Side-chain edits in a minibinder against a bacterial peptidase

The target is a peptidase from Pseudomonadota, possibly a single domain of it. Its site combines acidic and nonpolar residues on β-strands with neighbouring helices and loops. The binder has 90 residues, and every structure and binding effect described here is predicted, not measured.

Target sequence: MLCGAGPAPADEDHLQARALVEAGVILPLERILDQVAAEHPGRVLEVEFEREQGRYVYEIELVDDRGRVWELEYDAENAKLLEKERED

Starting binder: EEEEEEEGSERLRRRRERAEAALRKLKEASPELYDRVIRMEERSNIDLGQVAKFYYNQWFGDDDDDDDDERLKRFIDYFYRYLDRLEARQ

Predicted complex (target, then binder):
């Protein structure tokens, strides 16, 4: 396995958030987290990065001060909220 | 320390356990970097534990990440530079 073909998984074989940030294609995670903190009082539980048909998205799980868990999707290029869903 | 909410506390607890596991791996690799993450997190309201977990997973994926002292050293160097940039922007 370790001496097999390439190391990259099929769905994210050459696109990683750090490389895209260094290239100036997307905003760094901390900029997204600043925006989340400004718009959604709470505490971040988990962050994921995904690619949807050429759109880069940070997915963020957050617990608000009432204990509700939300999943937020932010556009990684402009830090705009794309979707907010209740998880609990 | 931190207070838990009634309704989401079980989910919060599990997710925090994942972040703490990644942070424990970071602490074993570089106690100095780990210490900096904790100190910066306390001052910034940004969950730098989640940031560290996120970039750790980017560098290592979900495999064992156990075969590569060189990659781990490069990650530590990368994350130090990342934190420097973060402080400079705040």
């Amino acid at each position: 396995m370790l001496c097999g073909a390439g190391p990259a998984p099929a769905d994210e074989d050459h696109l990683q958030a750090r490389a895209l940030v260094e290239a100036g294609v997307i905003l760094p995670l901390e900029r997204i987290l600043d925006q989340v903190a400004a718009e959604h009082p709470g505490r971040v539980l988990e962050v994921e990065f995904e690619r949807e048909q050429g759109r880069y998205v940070y997915e963020i799980e957050l617990v608000d001060d009432r204990g509700r868990v939300w999943e937020l999707e932010y556009d990684a290029e402009n830090a705009k909220l794309l979707e907010k869903e209740r998880e609990d | 320390e931190e207070e838990e909410e009634e309704e989401g506390s079980e989910r919060l607890r599990r997710r925090r356990e994942r972040a703490e596991a990644a942070l424990r791996k970071l602490k074993e690799a570089s106690p100095e970097l780990y210490d900096r993450v904790i100190r910066m997190e306390e001052r910034s309201n940004i969950d730098l534990g989640q940031v560290a977990k996120f970039y750790y997973n980017q560098w290592f994926g979900d495999d064992d990440d156990d075969d590569d002292d060189e990659r781990l050293k490069r990650f530590i160097d990368y994350f130090y530079r990342y934190l420097d940039r973060l402080e400079a922007r705040q």

The first mutant combines Arg15→His, Arg18→Leu, Gln50→Phe and Tyr55→Lys. Originally, these binder arginines pair with target Glu61 and Glu46, respectively, while Gln50 lies against target Leu45 and Glu46, and Tyr55 against Leu29. Predicted affinity is far lower, and the complex cannot be modelled reliably. Removing salt bridges while bringing charge near a leucine probably suits this surface poorly.

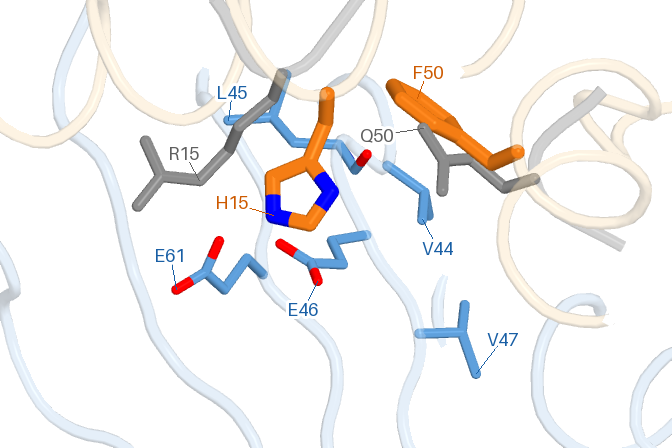
Arg15→His and Gln50→Phe are overlaid on the earlier pose near target Leu45, Glu46 and Glu61, with old side chains gray, new ones orange and target residues blue. These views use one predicted model apiece and draw its polar contacts as dashes; the text goes by what most predictions agree on, which may be fewer bonds.

Returning to the start, Arg11→Tyr and Leu12→Ala change residues without steady target contacts, and Glu41→Lys replaces the partner of target Arg43. Predicted affinity is lower, again with an uncertain binding geometry. Repulsion between the lysine and Arg43 may contribute.

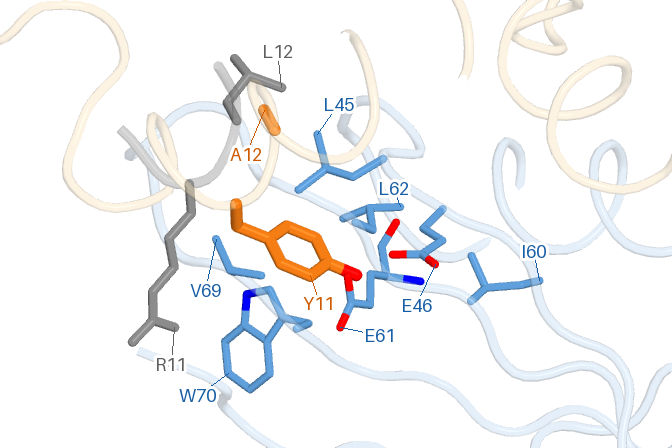
Arg11→Tyr and Leu12→Ala are overlaid on the earlier pose near target Leu45, Glu61 and Trp70.

Tyr82→Phe removes the hydroxyl from a helix 4 ring resting against target Glu30. Predicted affinity is higher, making this the best design so far. The ring only grazes Glu30, while binder Asp47 gains contact with target Leu45 and binder Gln58 with Gln16. A wholly nonpolar ring may settle more easily beside the target helix.

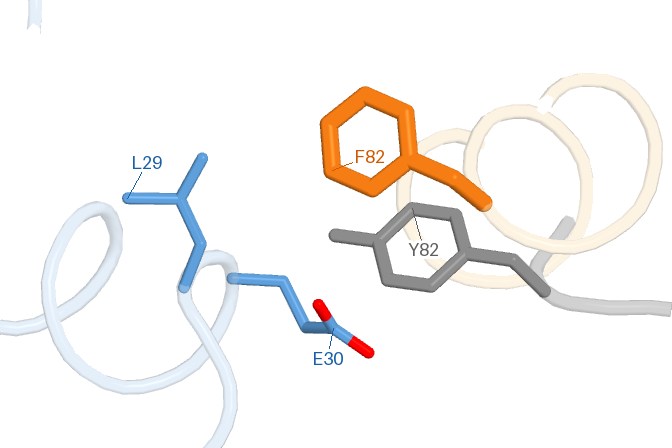
Tyr82→Phe is shown with target Leu29 and Glu30.

With Phe82 retained, the next mutant carries Arg15→Leu, Ile46→Gly and Val51→Leu. Arg15 pairs with target Glu46 and Glu61, Ile46 meets Val44, and Val51 brushes Leu29 and Val47. Predicted affinity is much lower, and no reliable complex emerges. Lost charge pairing and a looser loop are plausible causes.

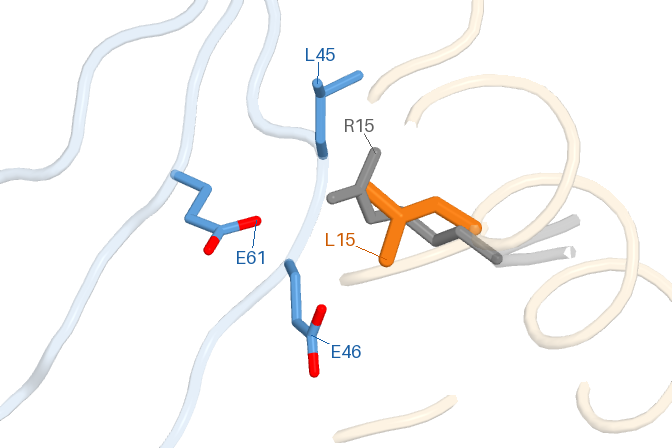
Arg15→Leu is shown with target Leu45, Glu46 and Glu61.

Gln58→Val, Asp67→Ser and Tyr78→Glu come together. Gln58 touches target Gln16 and hydrogen-bonds to the Ala17 backbone, Asp67 has no steady partner, and Tyr78 grazes target Arg18. The mutant has lower predicted affinity. Valine merely brushes target Leu15, and binder Phe54 loses target Glu48; these losses may outweigh a new salt bridge from binder Lys53 to Glu48.

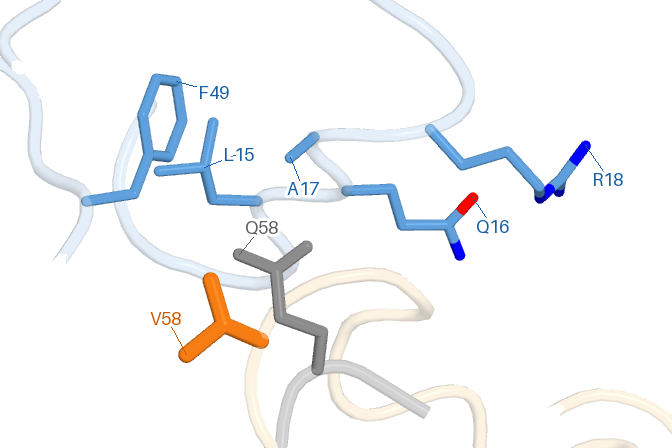
Gln58→Val is shown with target Leu15, Gln16, Ala17 and Arg18.

Gln58→Val alone removes the same contacts with target Gln16 and Ala17. Predicted affinity is lower here too. Valine leans on target Arg18, but its side chain cannot donate a hydrogen bond, which probably matters in this background.

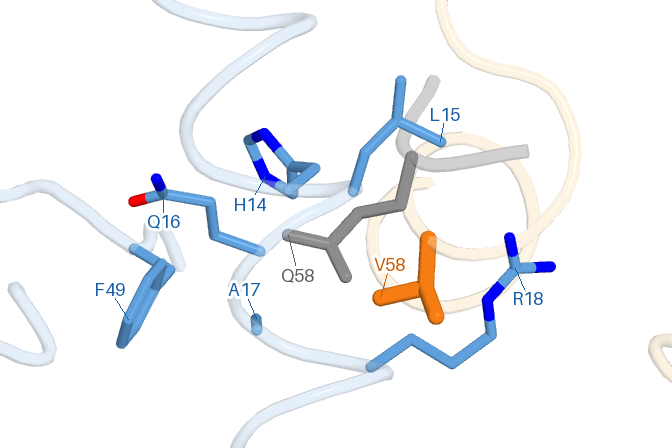
Gln58→Val is shown with target Gln16, Ala17 and Arg18.

Another mutant combines Ala19→His, Gln50→Ala, Lys53→Arg and Asn57→Lys. Ala19 and Asn57 lack steady partners, Gln50 touches target Leu45 and Glu46, and Lys53 pairs with Glu46. The result is higher predicted affinity, and all four edits are carried forward. His19 hydrogen-bonds to target Glu46, Ala50 stays against it, and Lys57 meets target His14. Arg53 bridges Glu46 and Glu48 and bonds to the Val47 backbone. Its broad guanidinium group seems suited to this acidic strand, although no edit is isolated. Binder Gln58 meanwhile loses its close contact with target Ala17.

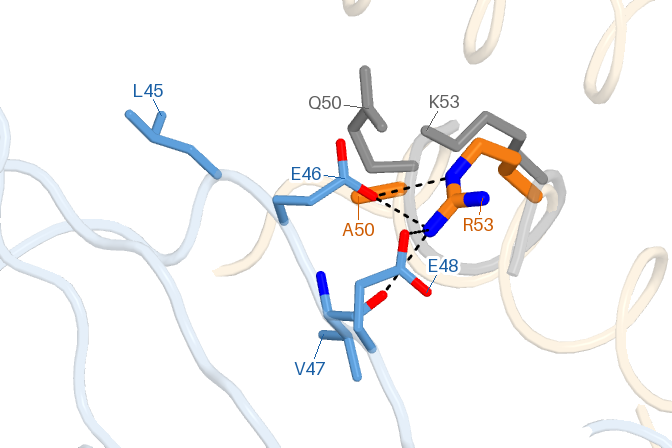
Lys53→Arg and Gln50→Ala are shown along target Leu45 to Glu48.

Phe82→Arg replaces a ring now touching target Glu30 and Leu33. Predicted affinity comes out lower. The arginine pairs with Glu30, but binder Glu41 loses target Arg43, and binder Arg53 loses its bonds to Val47 and Glu48. Nonpolar contact here seems worth more than a salt bridge.

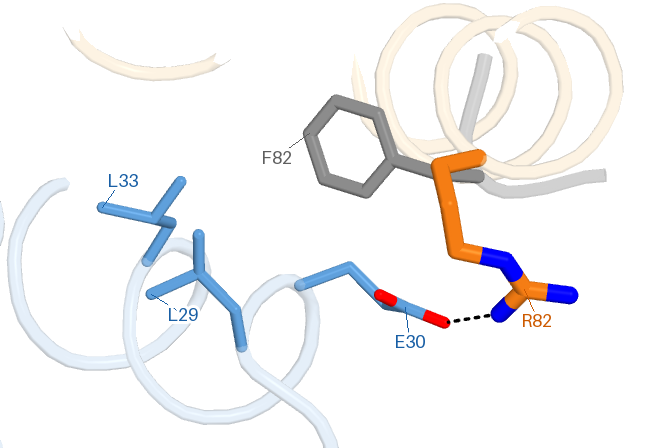
Phe82→Arg is shown with target Leu29, Glu30 and Leu33.

Gln58→Val returns in a background where the glutamine only skims target His14, Leu15, Ala17, Arg18 and Phe49. Predicted affinity is about unchanged, and the edit is not kept. Valine rests against His14 and Arg18, and probably costs little because the glutamine was already loosely engaged.

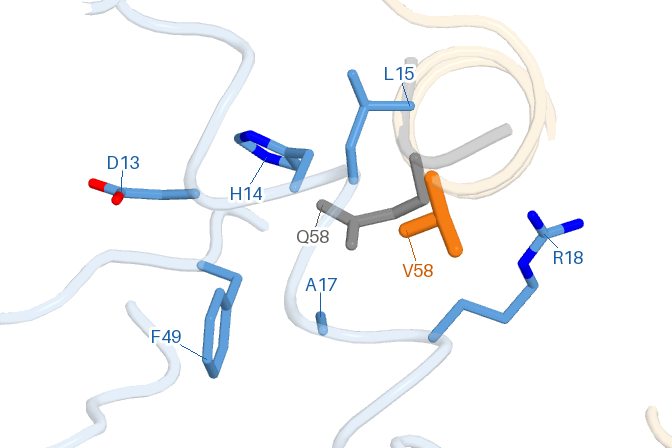
Gln58→Val is shown with target His14, Ala17 and Arg18.

Glu41→Asp, Tyr55→Phe and Arg85→Lys alter the partners of target Arg43, Leu29 and Glu30, respectively. Together they give higher predicted affinity and become part of the best design so far. Each new residue keeps its predecessor's contacts, and binder Gln58 regains target Ala17. Shorter charged side chains and a less polar ring may fit better, but the contacts do not single out a cause.

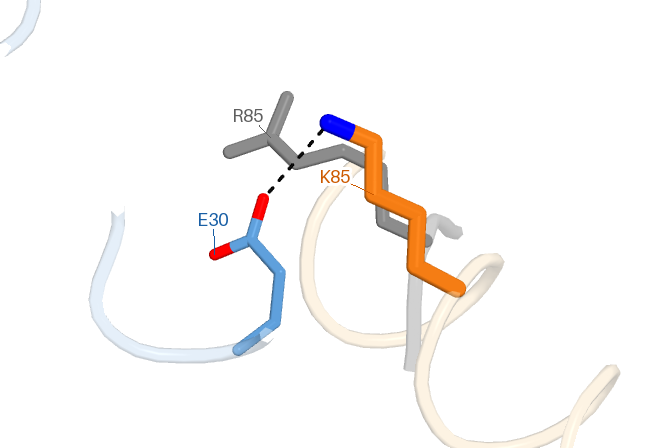
Arg85→Lys is shown with target Glu30.

Trp59→Tyr changes the helix 3 ring lying against target Arg18. Predicted affinity is lower. Tyrosine keeps the contact, so the likely difference is the broader face that tryptophan offers the arginine.

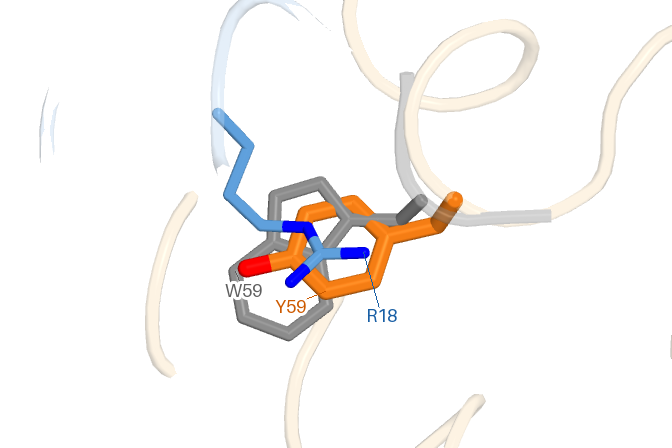
Trp59→Tyr is shown with target Arg18.

Gln58→His replaces a glutamine that again touches target Gln16 and bonds to the Ala17 backbone. This mutant's predicted affinity is far lower. Histidine meets Ala17 and Phe49 without the hydrogen bond. Since valine also lacks that bond yet costs less, the rigid ring may additionally fit badly.

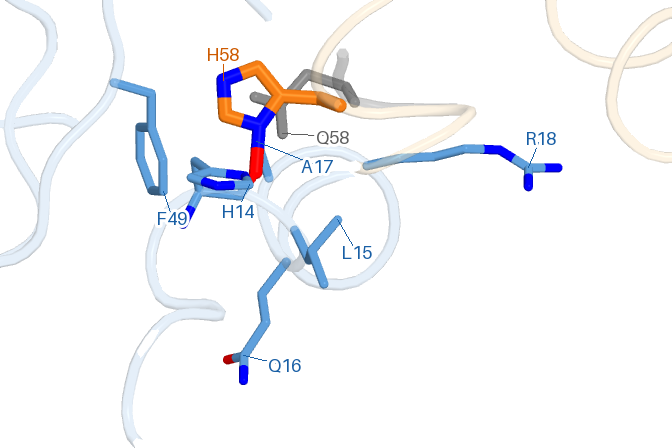
Gln58→His is shown with target Gln16, Ala17 and Phe49.

Asp47→Ala, Trp59→Tyr and Asp62→Pro are combined next. Asp47 touches target Leu45 and bonds backbone to backbone with Val44, Trp59 meets target Arg18, and Asp62 has no steady partner. Lower predicted affinity follows. Ala47 and Tyr59 preserve those contacts and Pro62 reaches target Asp11, but binder Gln58 lets go of Ala17. The tyrosine, unfavorable alone, could account for the decline.

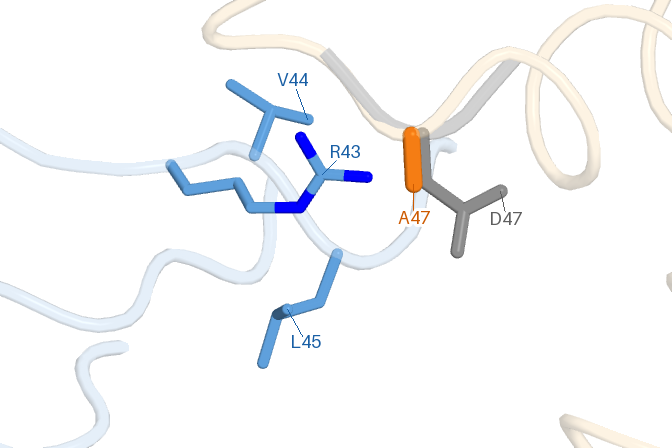
Asp47→Ala is shown with target Arg43, Val44 and Leu45.

Glu17→Arg, at a position without steady contacts, accompanies Gln58→Val and Trp59→Tyr, whose original residues engage target Gln16, Ala17 and Arg18. Predicted affinity is again lower. Binder Arg17 finds no partner, Val58 meets target His14 and Arg18, and Tyr59 stays against Arg18. The smaller ring and missing hydrogen bond may both contribute.

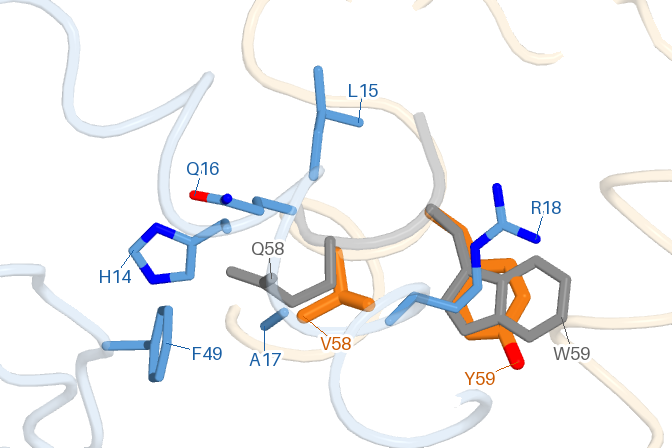
Gln58→Val and Trp59→Tyr are shown with target His14, Ala17 and Arg18.

A further mutant carries Arg15→Met, Phe54→Trp and Asp66→His. Arg15 pairs with target Glu46 and Glu61; Phe54 sits among target Leu29, Val47, Glu48, Phe49 and Tyr58; Asp66 has no steady partner. It shows lower predicted affinity. Methionine touches Glu46 but cannot form salt bridges. Trp54 additionally reaches target Ala17, while binder Ala50, Phe55 and Gln58 lose contacts, suggesting crowding.

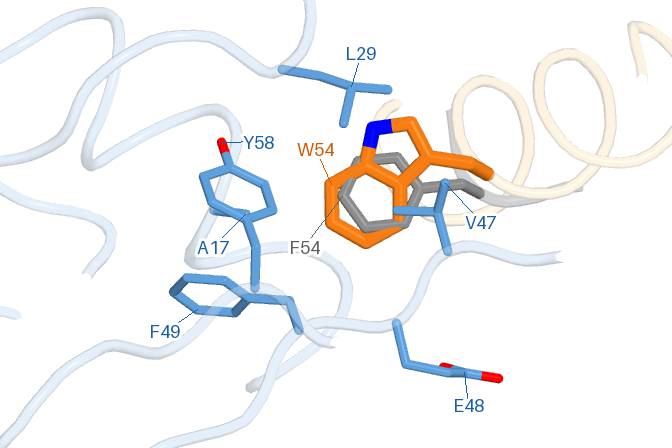
Phe54→Trp is shown among target Leu29, Val47, Phe49 and Tyr58.

His19→Gly, Arg53→Lys and Trp59→Leu replace, respectively, the hydrogen-bond partner of target Glu46, the bridge across Glu46 and Glu48, and the ring against target Arg18. Predicted affinity is much lower. The binder shifts, Gly19 and Leu59 make no steady contact, and Lys53 holds only Glu46. Weakening separate anchors at once probably explains the large decline.

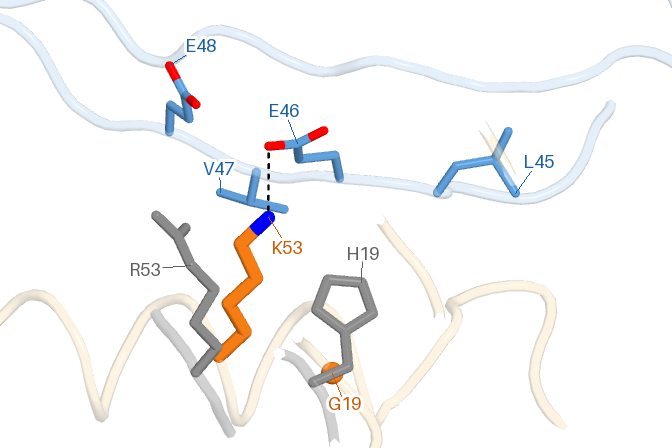
Arg53→Lys and His19→Gly are shown with target Glu46 and Glu48.

Arg15→Met is also combined with Asp66→Ala and Phe82→Tyr. Arg15 pairs with target Glu46 and Glu61, Asp66 lacks a partner, and Phe82 touches target Leu29, Glu30 and Leu33. Predicted affinity is lower. Met15 meets target Leu45 without charge pairing, and Tyr82 keeps only Glu30, consistent with the earlier preference for phenylalanine.

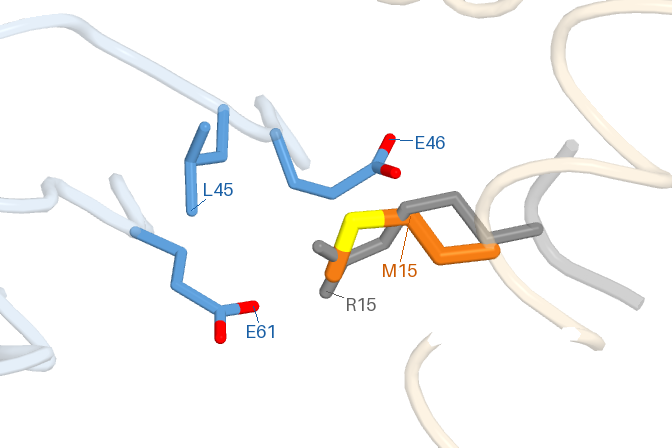
Arg15→Met is shown with target Leu45, Glu46 and Glu61.

Gln58→Val is joined by Arg71→Lys and Lys85→Ala. Gln58 bonds to target Ala17, Arg71 has no steady contact, and Lys85 pairs with target Glu30. Predicted affinity is essentially the same, so the best design so far stands. Ala85 still touches Glu30, and Lys71 approaches the like-charged target Arg18. Val58 meets target His14, Ala17 and Arg18, and binder Val51, Phe54 and Lys57 gain contacts, perhaps offsetting the lost polar bonds.

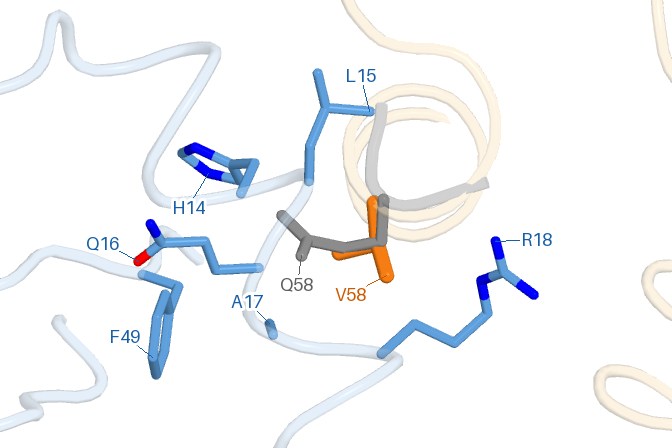
Gln58→Val is shown with target His14, Ala17 and Arg18.

Ser44→Glu, Phe54→Tyr, Trp59→Val and Asp62→Tyr form another mutant. Ser44 bonds through its backbone to target Arg43, Phe54 fills the patch including target Tyr58, Trp59 lies against target Arg18, and Asp62 has no steady partner. Predicted affinity is far lower. Glu44 keeps the backbone bond, but Tyr54 loses target Tyr58, and neither Val59 nor Tyr62 makes steady contact. Disturbing both aromatic anchors is the likely cause.

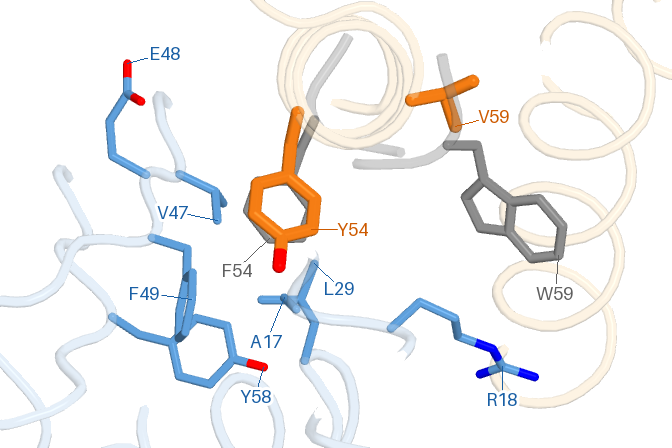
Phe54→Tyr and Trp59→Val are shown with target Arg18, Leu29, Phe49 and Tyr58.

The best design overall carries Ala19→His, Glu41→Asp, Gln50→Ala, Lys53→Arg, Tyr55→Phe, Asn57→Lys, Tyr82→Phe and Arg85→Lys. Its predicted affinity is far higher than at the start, and its interface is modelled with confidence.

Final binder: EEEEEEEGSERLRRRRERHEAALRKLKEASPELYDRVIRMDERSNIDLGAVARFFYKQWFGDDDDDDDDERLKRFIDYFYRFLDKLEARQ

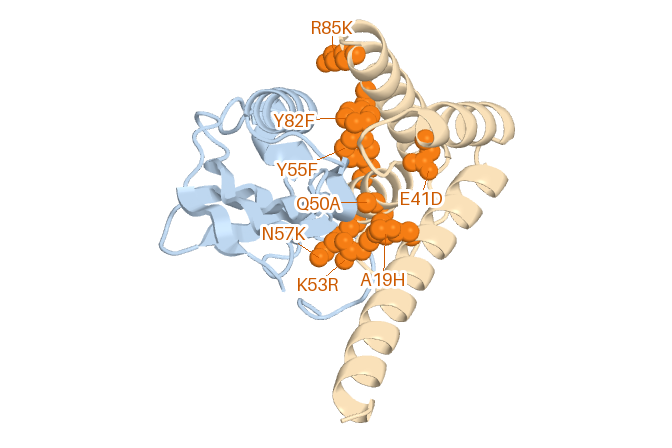
The final complex shows the target in pale blue and the binder in pale orange, with changed side chains as orange spheres.

The predictions favor a binder that meets target Glu46, Glu48 and Glu61 with basic and hydrogen-bonding side chains, here Arg15, His19, Arg53 and Lys57, and offers an acid at position 41 to target Arg43. Binder Asn45 and Asp47 pair through their backbones with target Val44. Phenylalanines at 54, 55 and 82 cover the nonpolar surface around target Leu29, Leu33, Val47 and Phe49, while tryptophan at 59 suits target Arg18. Glutamine at 58 bonds to target Ala17, with valine tolerated only in some backgrounds.

The clearest things to avoid, on these predictions, are histidine at 58, a smaller ring at 59, and a hydroxyl or positive charge at 82. Removing Arg15 or enlarging Phe54 also accompanies lower predicted affinity, although those edits are seen only in combinations.